Side-chain substitutions in a minibinder against a DUF5666 domain-containing protein

An exposed β-strand offers a binder backbone hydrogen bonds, but the binder's side chains must also suit the mixed nonpolar, polar and charged surface around it. Such a site on a DUF5666 domain-containing protein from candidate division NC10 was the target of a 63-residue minibinder. All structures and binding effects described here were computed, not measured.

Target sequence: MKLCKPFITLTVTIALIALGKAGPSPAADRDTAATPTEAAQGETAMVRTVVGTVTAVVPESNTLVVAVPTGKTDTLVVGASVTDQTVIKEGRTTKRLADLKVGDRVWMQFERVESGDIARTIVIK

Starting binder sequence: QKRSLEEIVRRILRLDKRYRKKYNAKRSPFEFIVRSDGSVVGPFAFVIKKDGSVRYVDIRLPA

Structure prediction before any mutation:
């Protein structure tokens, strides 16, 4: 429960913020698997990025279900929680959970926290 | 013979709804893997009750 150690992170974060140029470039991060399987960066193991297809939209529990092909024949299914802080967009247009449909192809960044998978950003392709 | 991905997700959502009702919860984030033979590995659900507390539930599909 304690909030924190005072953070050196404050200062170092400024240098990392300059990554705006490095931006989210899913194609450029496909080094190890030779193909873009998952664009997971190794720096924050709790934050994941996937590209997949919406298989369910569950408004009564604020959940988006995304199916992600994982290499050969397996499929990862993620039921991520969509919150008021989740950014959903298509191009430059902001969208809502209700605007997503089964079959939509999405890029989704989510965080694995103690309460499960929480969607941070969803981009409709 | 084997269940489609859509049918598996539907069944998982039905189980999730049961657990949310059982624990008076408003959402259950989850994650699992579906293999090509239709088997499901490691379904996990987090039942988030209305008071904000979280209960982890290991969901398994019946065979």
């Amino acid at each position: 429960m304690k909030l924190c150690k005072p953070f050196i992170t404050l200062t170092v974060t400024i240098a990392l913020i300059a990554l705006g140029k490095a931006g989210p470039s899913p194609a450029a991060d496909r080094d190890t698997a030779a193909t873009p399987t998952e664009a997971a960066q190794g720096e924050t193991a709790m934050v994941r990025t996937v590209v997949g297809t919406v298989t369910a939209v569950v408004p009564e529990s604020n959940t988006l279900v995304v199916a992600v092909p994982t290499g050969k024949t397996d499929t990862l299914v993620v039921g991520a929680s969509v919150t008021d802080q989740t950014v959903i967009k298509e191009g430059r247009t902001t969208k809502r959970l209700a605007d997503l449909k089964v079959g939509d192809r999405v890029w989704m960044q989510f965080e694995r926290v103690e309460s499960g998978d929480i969607a941070r950003t969803i981009v409709i392709k | 013979q084997k269940r489609s991905l859509e049918e598996i997700v539907r069944r998982i959502l039905r189980l999730d709804k049961r657990y949310r009702k059982k624990y008076n919860a408003k959402r259950s984030p989850f994650e699992f893997i579906v293999r090509s033979d239709g088997s499901v590995v490691g379904p996990f659900a987090f039942v988030i009750k209305k008071d904000g507390s979280v209960r982890y539930v290991d969901i398994r599909l019946p065979a």

In the starting model, binder Phe30, Phe32 and Val34 paired through their backbones with target Gly79, Val77 and Thr75. Binder Glu31 formed a salt bridge with target Arg112, while the binder's helix rested on target Val58 and Ser61. Each trial was made from, and compared with, the best design so far, termed the template.

Trial 1 changed Arg20 to Ile, Pro29 to Thr and Arg35 to Ile, and ranked far worse. In the template, Arg20 had touched target Ser61, Pro29 had lain against target Gly116, and Arg35 had formed a salt bridge with target Asp74. The variant could not be placed reliably, leaving the cause unresolved.

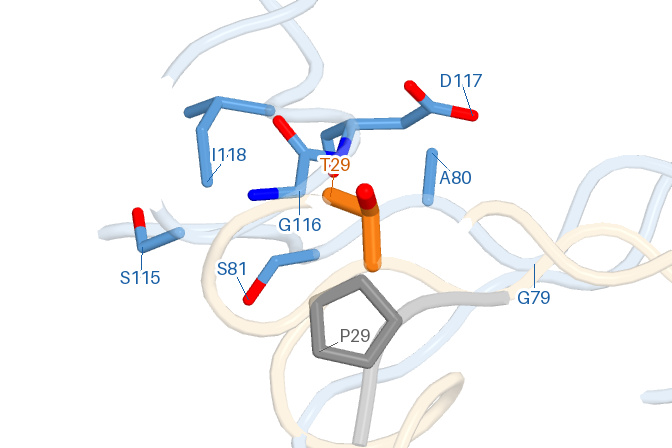
Pro29 to Thr, overlaid on the template pose near target Gly116 and Asp117, with the old side chain gray, the new one orange and target residues blue. Only one of the repeated predictions is pictured each time, with dashes for its possible hydrogen bonds; the text goes by what most predictions agree on, which may be fewer bonds.

With Leu13 to Phe, Arg27 to Trp and Phe46 to Leu, trial 2 ranked worse. Leu13 had contacted target Val58, Arg27 had hydrogen-bonded to target Ser81, and Phe46 had covered target Ser115 and Gly116. The two new aromatic rings may have fitted poorly, but no dependable pose was available to show this.

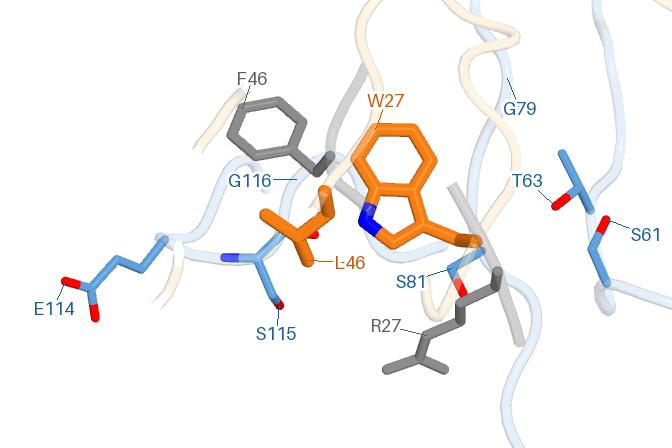
Arg27 to Trp and Phe46 to Leu, overlaid on the template pose near target Ser61, Ser81 and Ser115.

Pro29 to Lys alone, in trial 3, left the ranking about the same. The lysine kept the contact with target Gly116 and reached target Asp117, though without a salt bridge. As the pose shifted, binder Ile48 replaced Phe46 against target Ser115. The substitution was not kept.

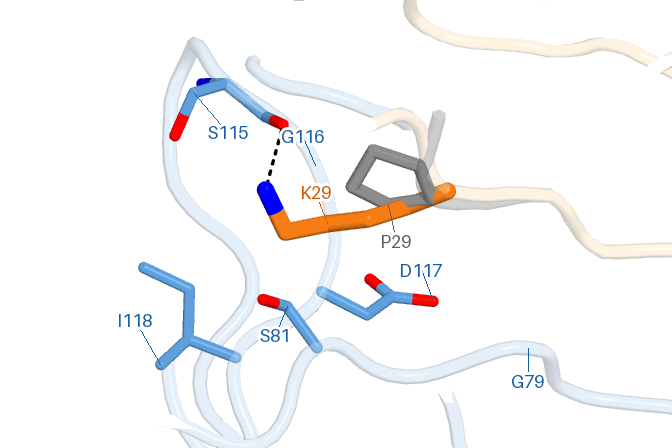
Pro29 to Lys near target Gly116 and Asp117, with the earlier binder overlaid on the new pose.

In trial 4, Phe30, Phe32 and Arg35 were each changed to Tyr, and the modelled interaction became far weaker. The phenylalanines had rested on target Val65 and Val77, nonpolar surfaces where added hydroxyls could be costly to bury. This remained conjecture, since no reliable pose emerged and the charge facing target Asp74 was also removed.

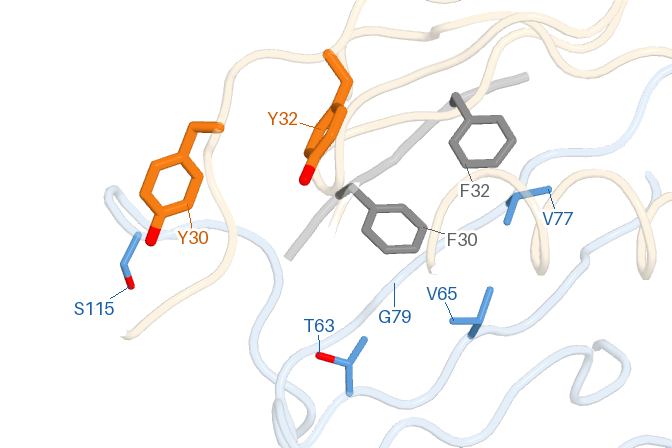
Phe30 to Tyr and Phe32 to Tyr, overlaid on the template pose near target Val65, Val77 and Gly79.

Trial 5 combined Pro29 to Ser, Phe46 to Thr and Tyr56 to Arg, and ranked far better. Ser29 made a hydrogen bond to the backbone of target Asp117 that proline had lacked. Thr46 stayed against target Ser115 and Gly116, while Arg56 only grazed target Val12. In the shifted pose, the backbone of binder Ser28 bonded to target Thr63 and binder Ile48 met target Ser115, although the salt bridge to target Asp74 was lost. Small polar side chains plausibly suited this polar loop region, but no single substitution could be credited. All three entered the template.

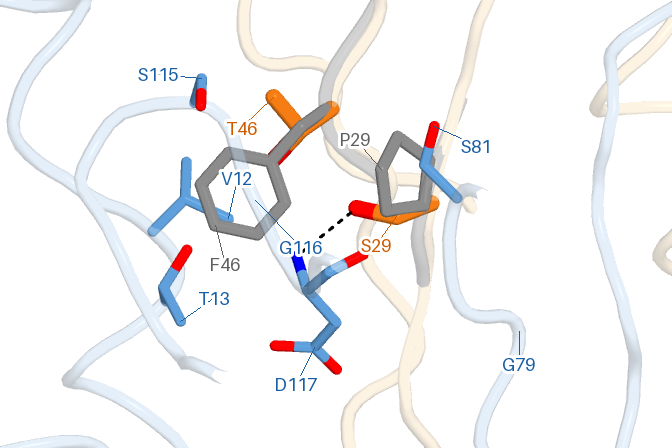
Pro29 to Ser and Phe46 to Thr near target Ser115, Gly116 and Asp117, with the earlier binder overlaid on the new pose.

Ser36 to Lys made no appreciable difference to the ranking in trial 6. Both versions of this loop residue lay against target Thr73, and the added charge found no partner. Serine was retained.

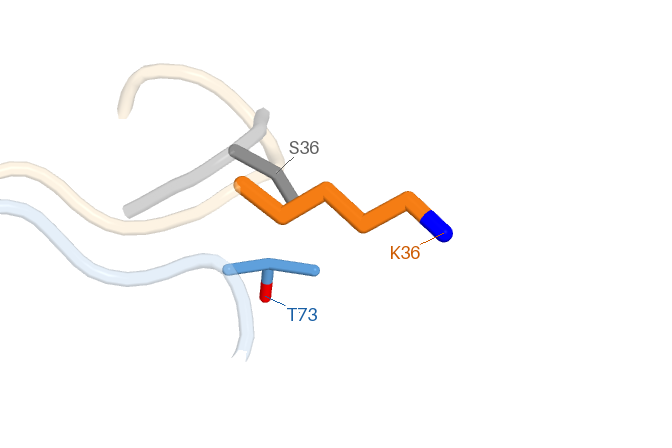
Ser36 to Lys beside target Thr73.

The trial 7 variant, carrying Arg20 to Trp, Val34 to Thr and Arg56 to Ala, was expected to be a far weaker binder. Trp20 lost the helix contact with target Ser61, and Ala56 made no lasting contact. Thr34 preserved the backbone bond to target Thr75. The binder shifted, gaining contacts that included target Val65 and Val77, but losing the bond to target Thr63 and the packing of its own Thr46 and Val54 on target Ser115. These losses may have outweighed the gains.

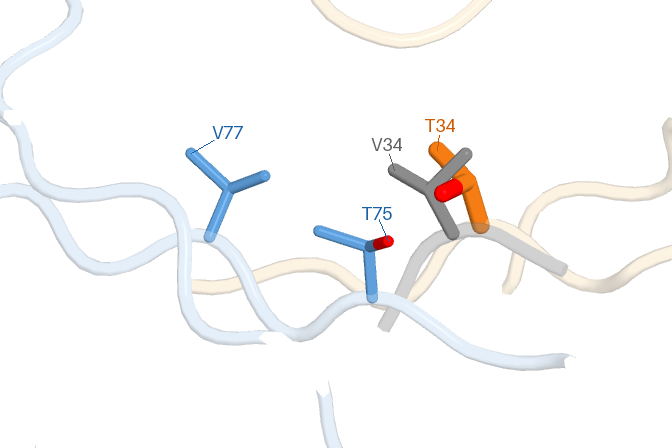
Val34 to Thr beside target Thr75 and Val77.

Trial 8 introduced Val9 to Pro, Ser53 to Thr and Arg60 to Lys, and ranked far worse. Of the original residues, only Val9 had reached the target, brushing its Thr55, Ala56, Val65 and Val77. Proline lacks a backbone amide hydrogen and may have disrupted the helix, although the variant's placement was too uncertain to tell.

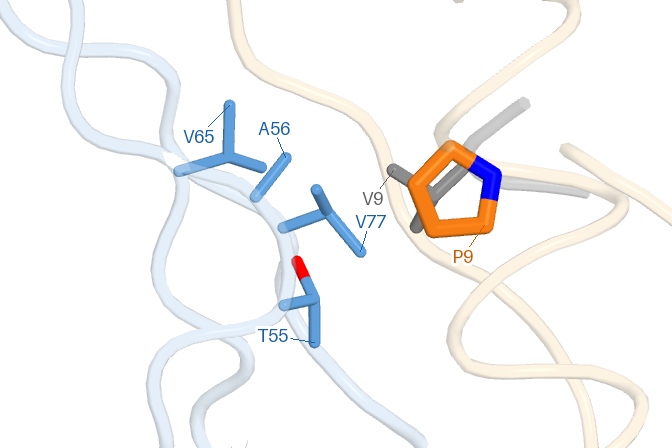
Val9 to Pro near target Thr55, Ala56, Val65 and Val77.

After Arg55 to His in trial 9, the modelled interaction was essentially unchanged. Only a glancing contact between the binder's fourth strand and target Thr9 disappeared. The template kept arginine.

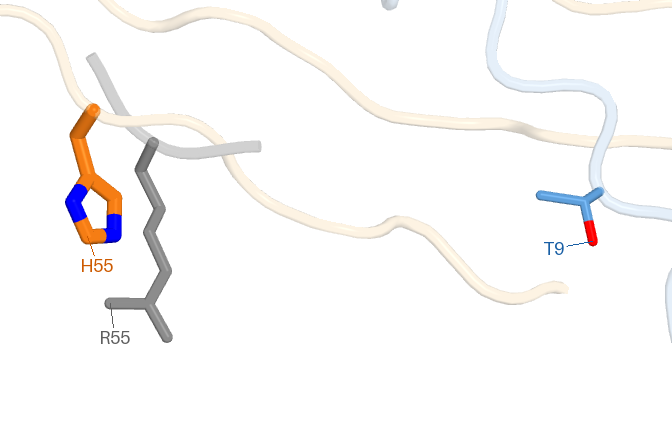
Arg55 to His near target Thr9.

Leu5 to Val, Asp16 to Phe and Lys26 to Tyr together ranked worse in trial 10. On the helix, Val5 still touched target Thr75, whereas Phe16 lost a faint contact with target Ser61. The Tyr26 backbone bonded to target Asn62, and binder Thr46 exchanged packing on target Gly116 for a bond to the backbone of target Ser115. These mixed changes did not explain the decline.

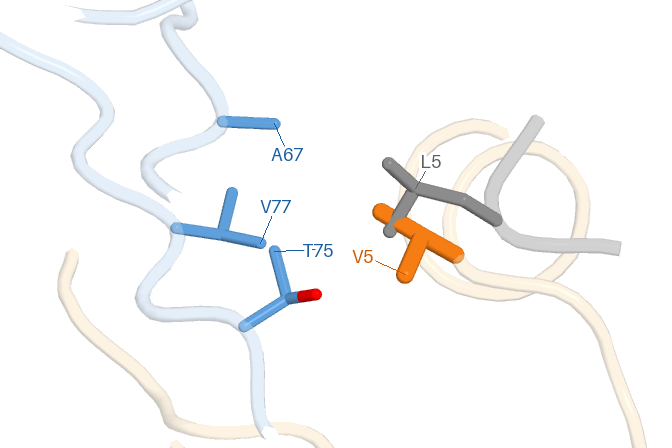
Leu5 to Val near target Ala67, Thr75 and Val77.

Trial 11, Phe44 to Trp, ranked level with the template and was not carried forward. Neither ring at this third-strand position made a persistent target contact.

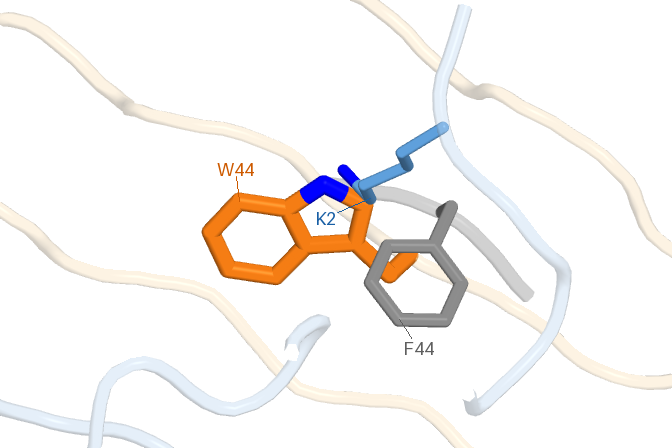
Phe44 to Trp with target Lys2, the earlier binder overlaid on the new pose.

In trial 12, Ile48 to Leu made the modelled interaction far stronger. Both isomers touched target Ser115 from the third strand, but the pose shifted. Binder Arg27 now hydrogen-bonded to the side chain and backbone of target Ser115 and lay against target Ile118, while the bond to target Thr63 was lost. Moving the side-chain branch away from the backbone may have let the binder settle better against this loop. Leu48 joined the template.

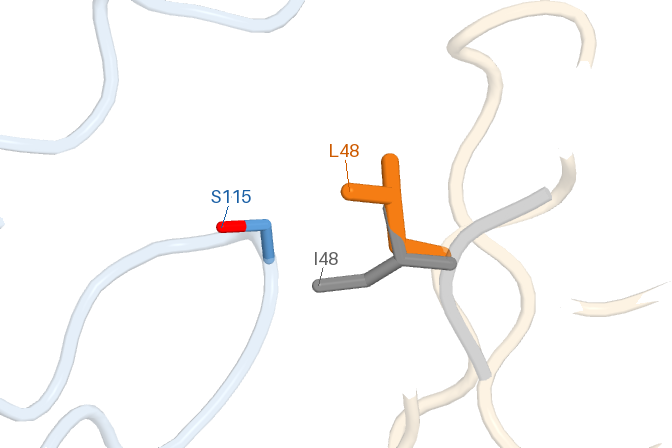
Ile48 to Leu beside target Ser115, with the earlier binder overlaid on the new pose.

Trial 13 changed Phe30 to Leu, Phe32 to Glu and Thr46 to Val, and ranked far worse. No trustworthy pose resulted. Possible costs included a smaller side chain over target Val65, a charge against nonpolar target Val77, and the loss of a hydroxyl beside target Ser115.

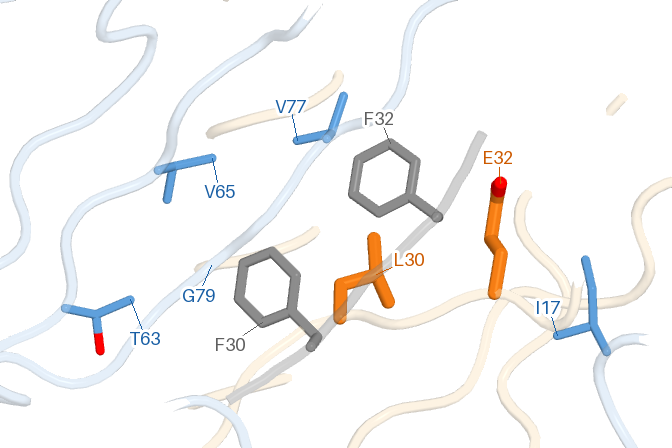
Phe30 to Leu and Phe32 to Glu, overlaid on the template pose near target Val65, Val77 and Gly79.

Arg27 to Lys, in trial 14, was expected to give a weaker binder. Lysine kept the positive charge but only skimmed target Ser81, Ser115 and Ile118, losing both hydrogen bonds to Ser115. This suggested that the multiple donors of arginine's guanidinium group supplied something that charge alone could not.

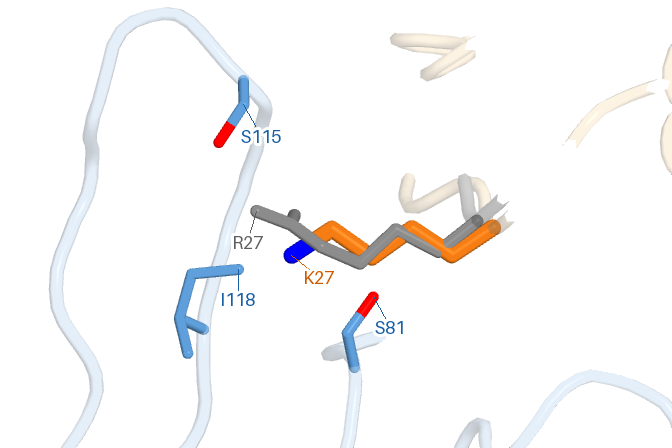
Arg27 to Lys near target Ser81, Ser115 and Ile118.

With Arg27 to Asn, Phe32 to Leu and Val54 to Asn, trial 15 ranked far worse. The short Asn27 no longer reached target Ser115 or Ile118. Leu32 maintained both backbone pairing and packing with target Val77, while Asn54 kept target Ser115 but lost target Glu114. Given trial 14, removing the arginine probably contributed.

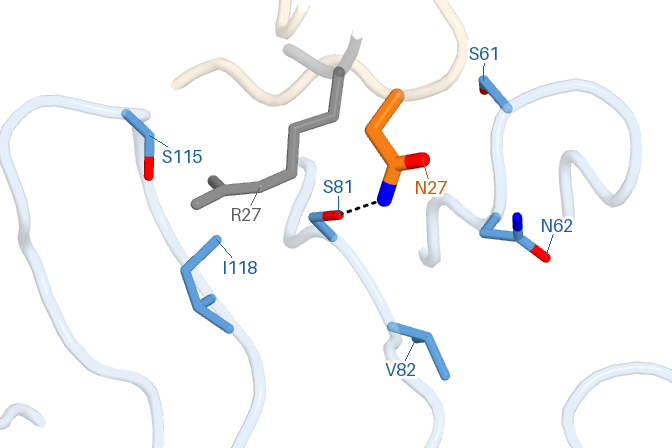
Arg27 to Asn near target Ser61, Asn62, Ser81 and Ser115.

Trial 16 combined Leu5 to Phe, Ser29 to Gln and Phe30 to Leu, and the modelled interaction grew far weaker. Phe5 made fuller contact with target Ala67, Thr75 and Val77. However, Gln29 lost the bond to target Asp117, and Leu30 kept its backbone pairing but no longer covered target Val65. Binder Arg27 also lost its bond to the backbone of target Ser115. Extra helix packing apparently could not offset these losses along the first strand.

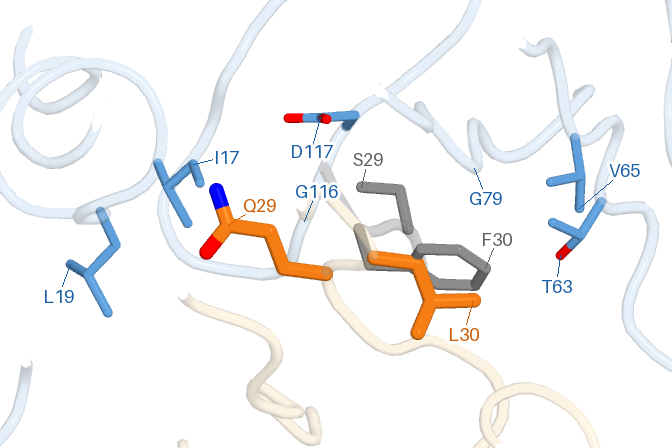
Phe30 to Leu and Ser29 to Gln near target Val65, Gly79, Gly116 and Asp117.

Gln1 to Ser, Lys21 to Arg and Ser36 to Ile ranked better in trial 17, and all were kept. Binder positions 1 and 21 had no stable target contact before or after, and Ile36 lay against target Thr73 as serine had. Isoleucine may have suited the threonine methyl group, but the pose also shifted and the contacts gave no clear explanation.

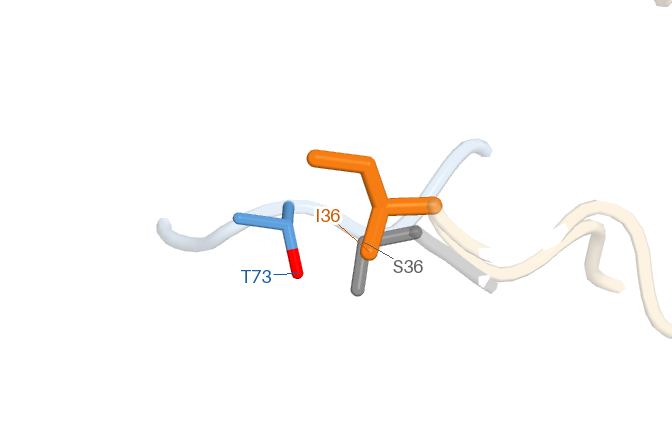
Ser36 to Ile beside target Thr73.

The trial 17 design was the best overall and ranked far better than the start. It carried Ser29, Thr46 and Arg56 from trial 5, Leu48 from trial 12, and the new Ser1, Arg21 and Ile36.

Final binder sequence: SKRSLEEIVRRILRLDKRYRRKYNAKRSSFEFIVRIDGSVVGPFATVLKKDGSVRRVDIRLPA

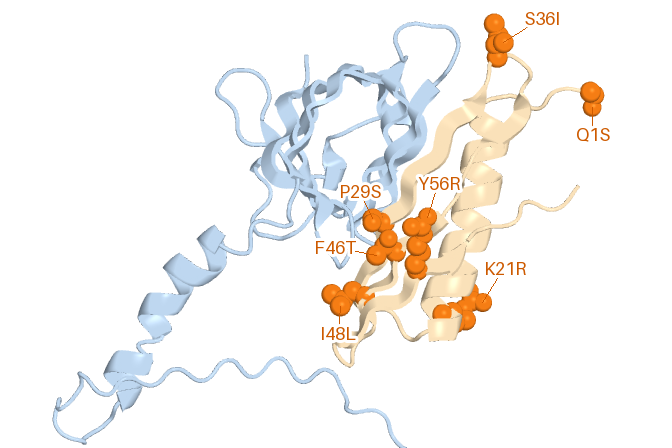
The final complex, with the target pale blue, the binder pale orange and side chains differing from the start as orange spheres.

Overall, the predictions favored a binder strand paired with target Thr75, Val77 and Gly79, with binder Phe30 and Phe32 covering target Val65 and Val77. Binder Leu13 and Arg20 supplied helix contacts, and Glu31, which was never varied, paired with target Arg112. Around target residues 115 to 118, single substitutions supported leucine at binder position 48 and a hydrogen-bonding arginine at 27. Small hydroxyl-bearing residues at 29 and 46, and isoleucine at 36, were favored only within combined changes. Grouped substitutions likewise argued, less conclusively, against polar or smaller replacements for the two phenylalanines, hydrophobic replacements for Arg20, and proline within the helix.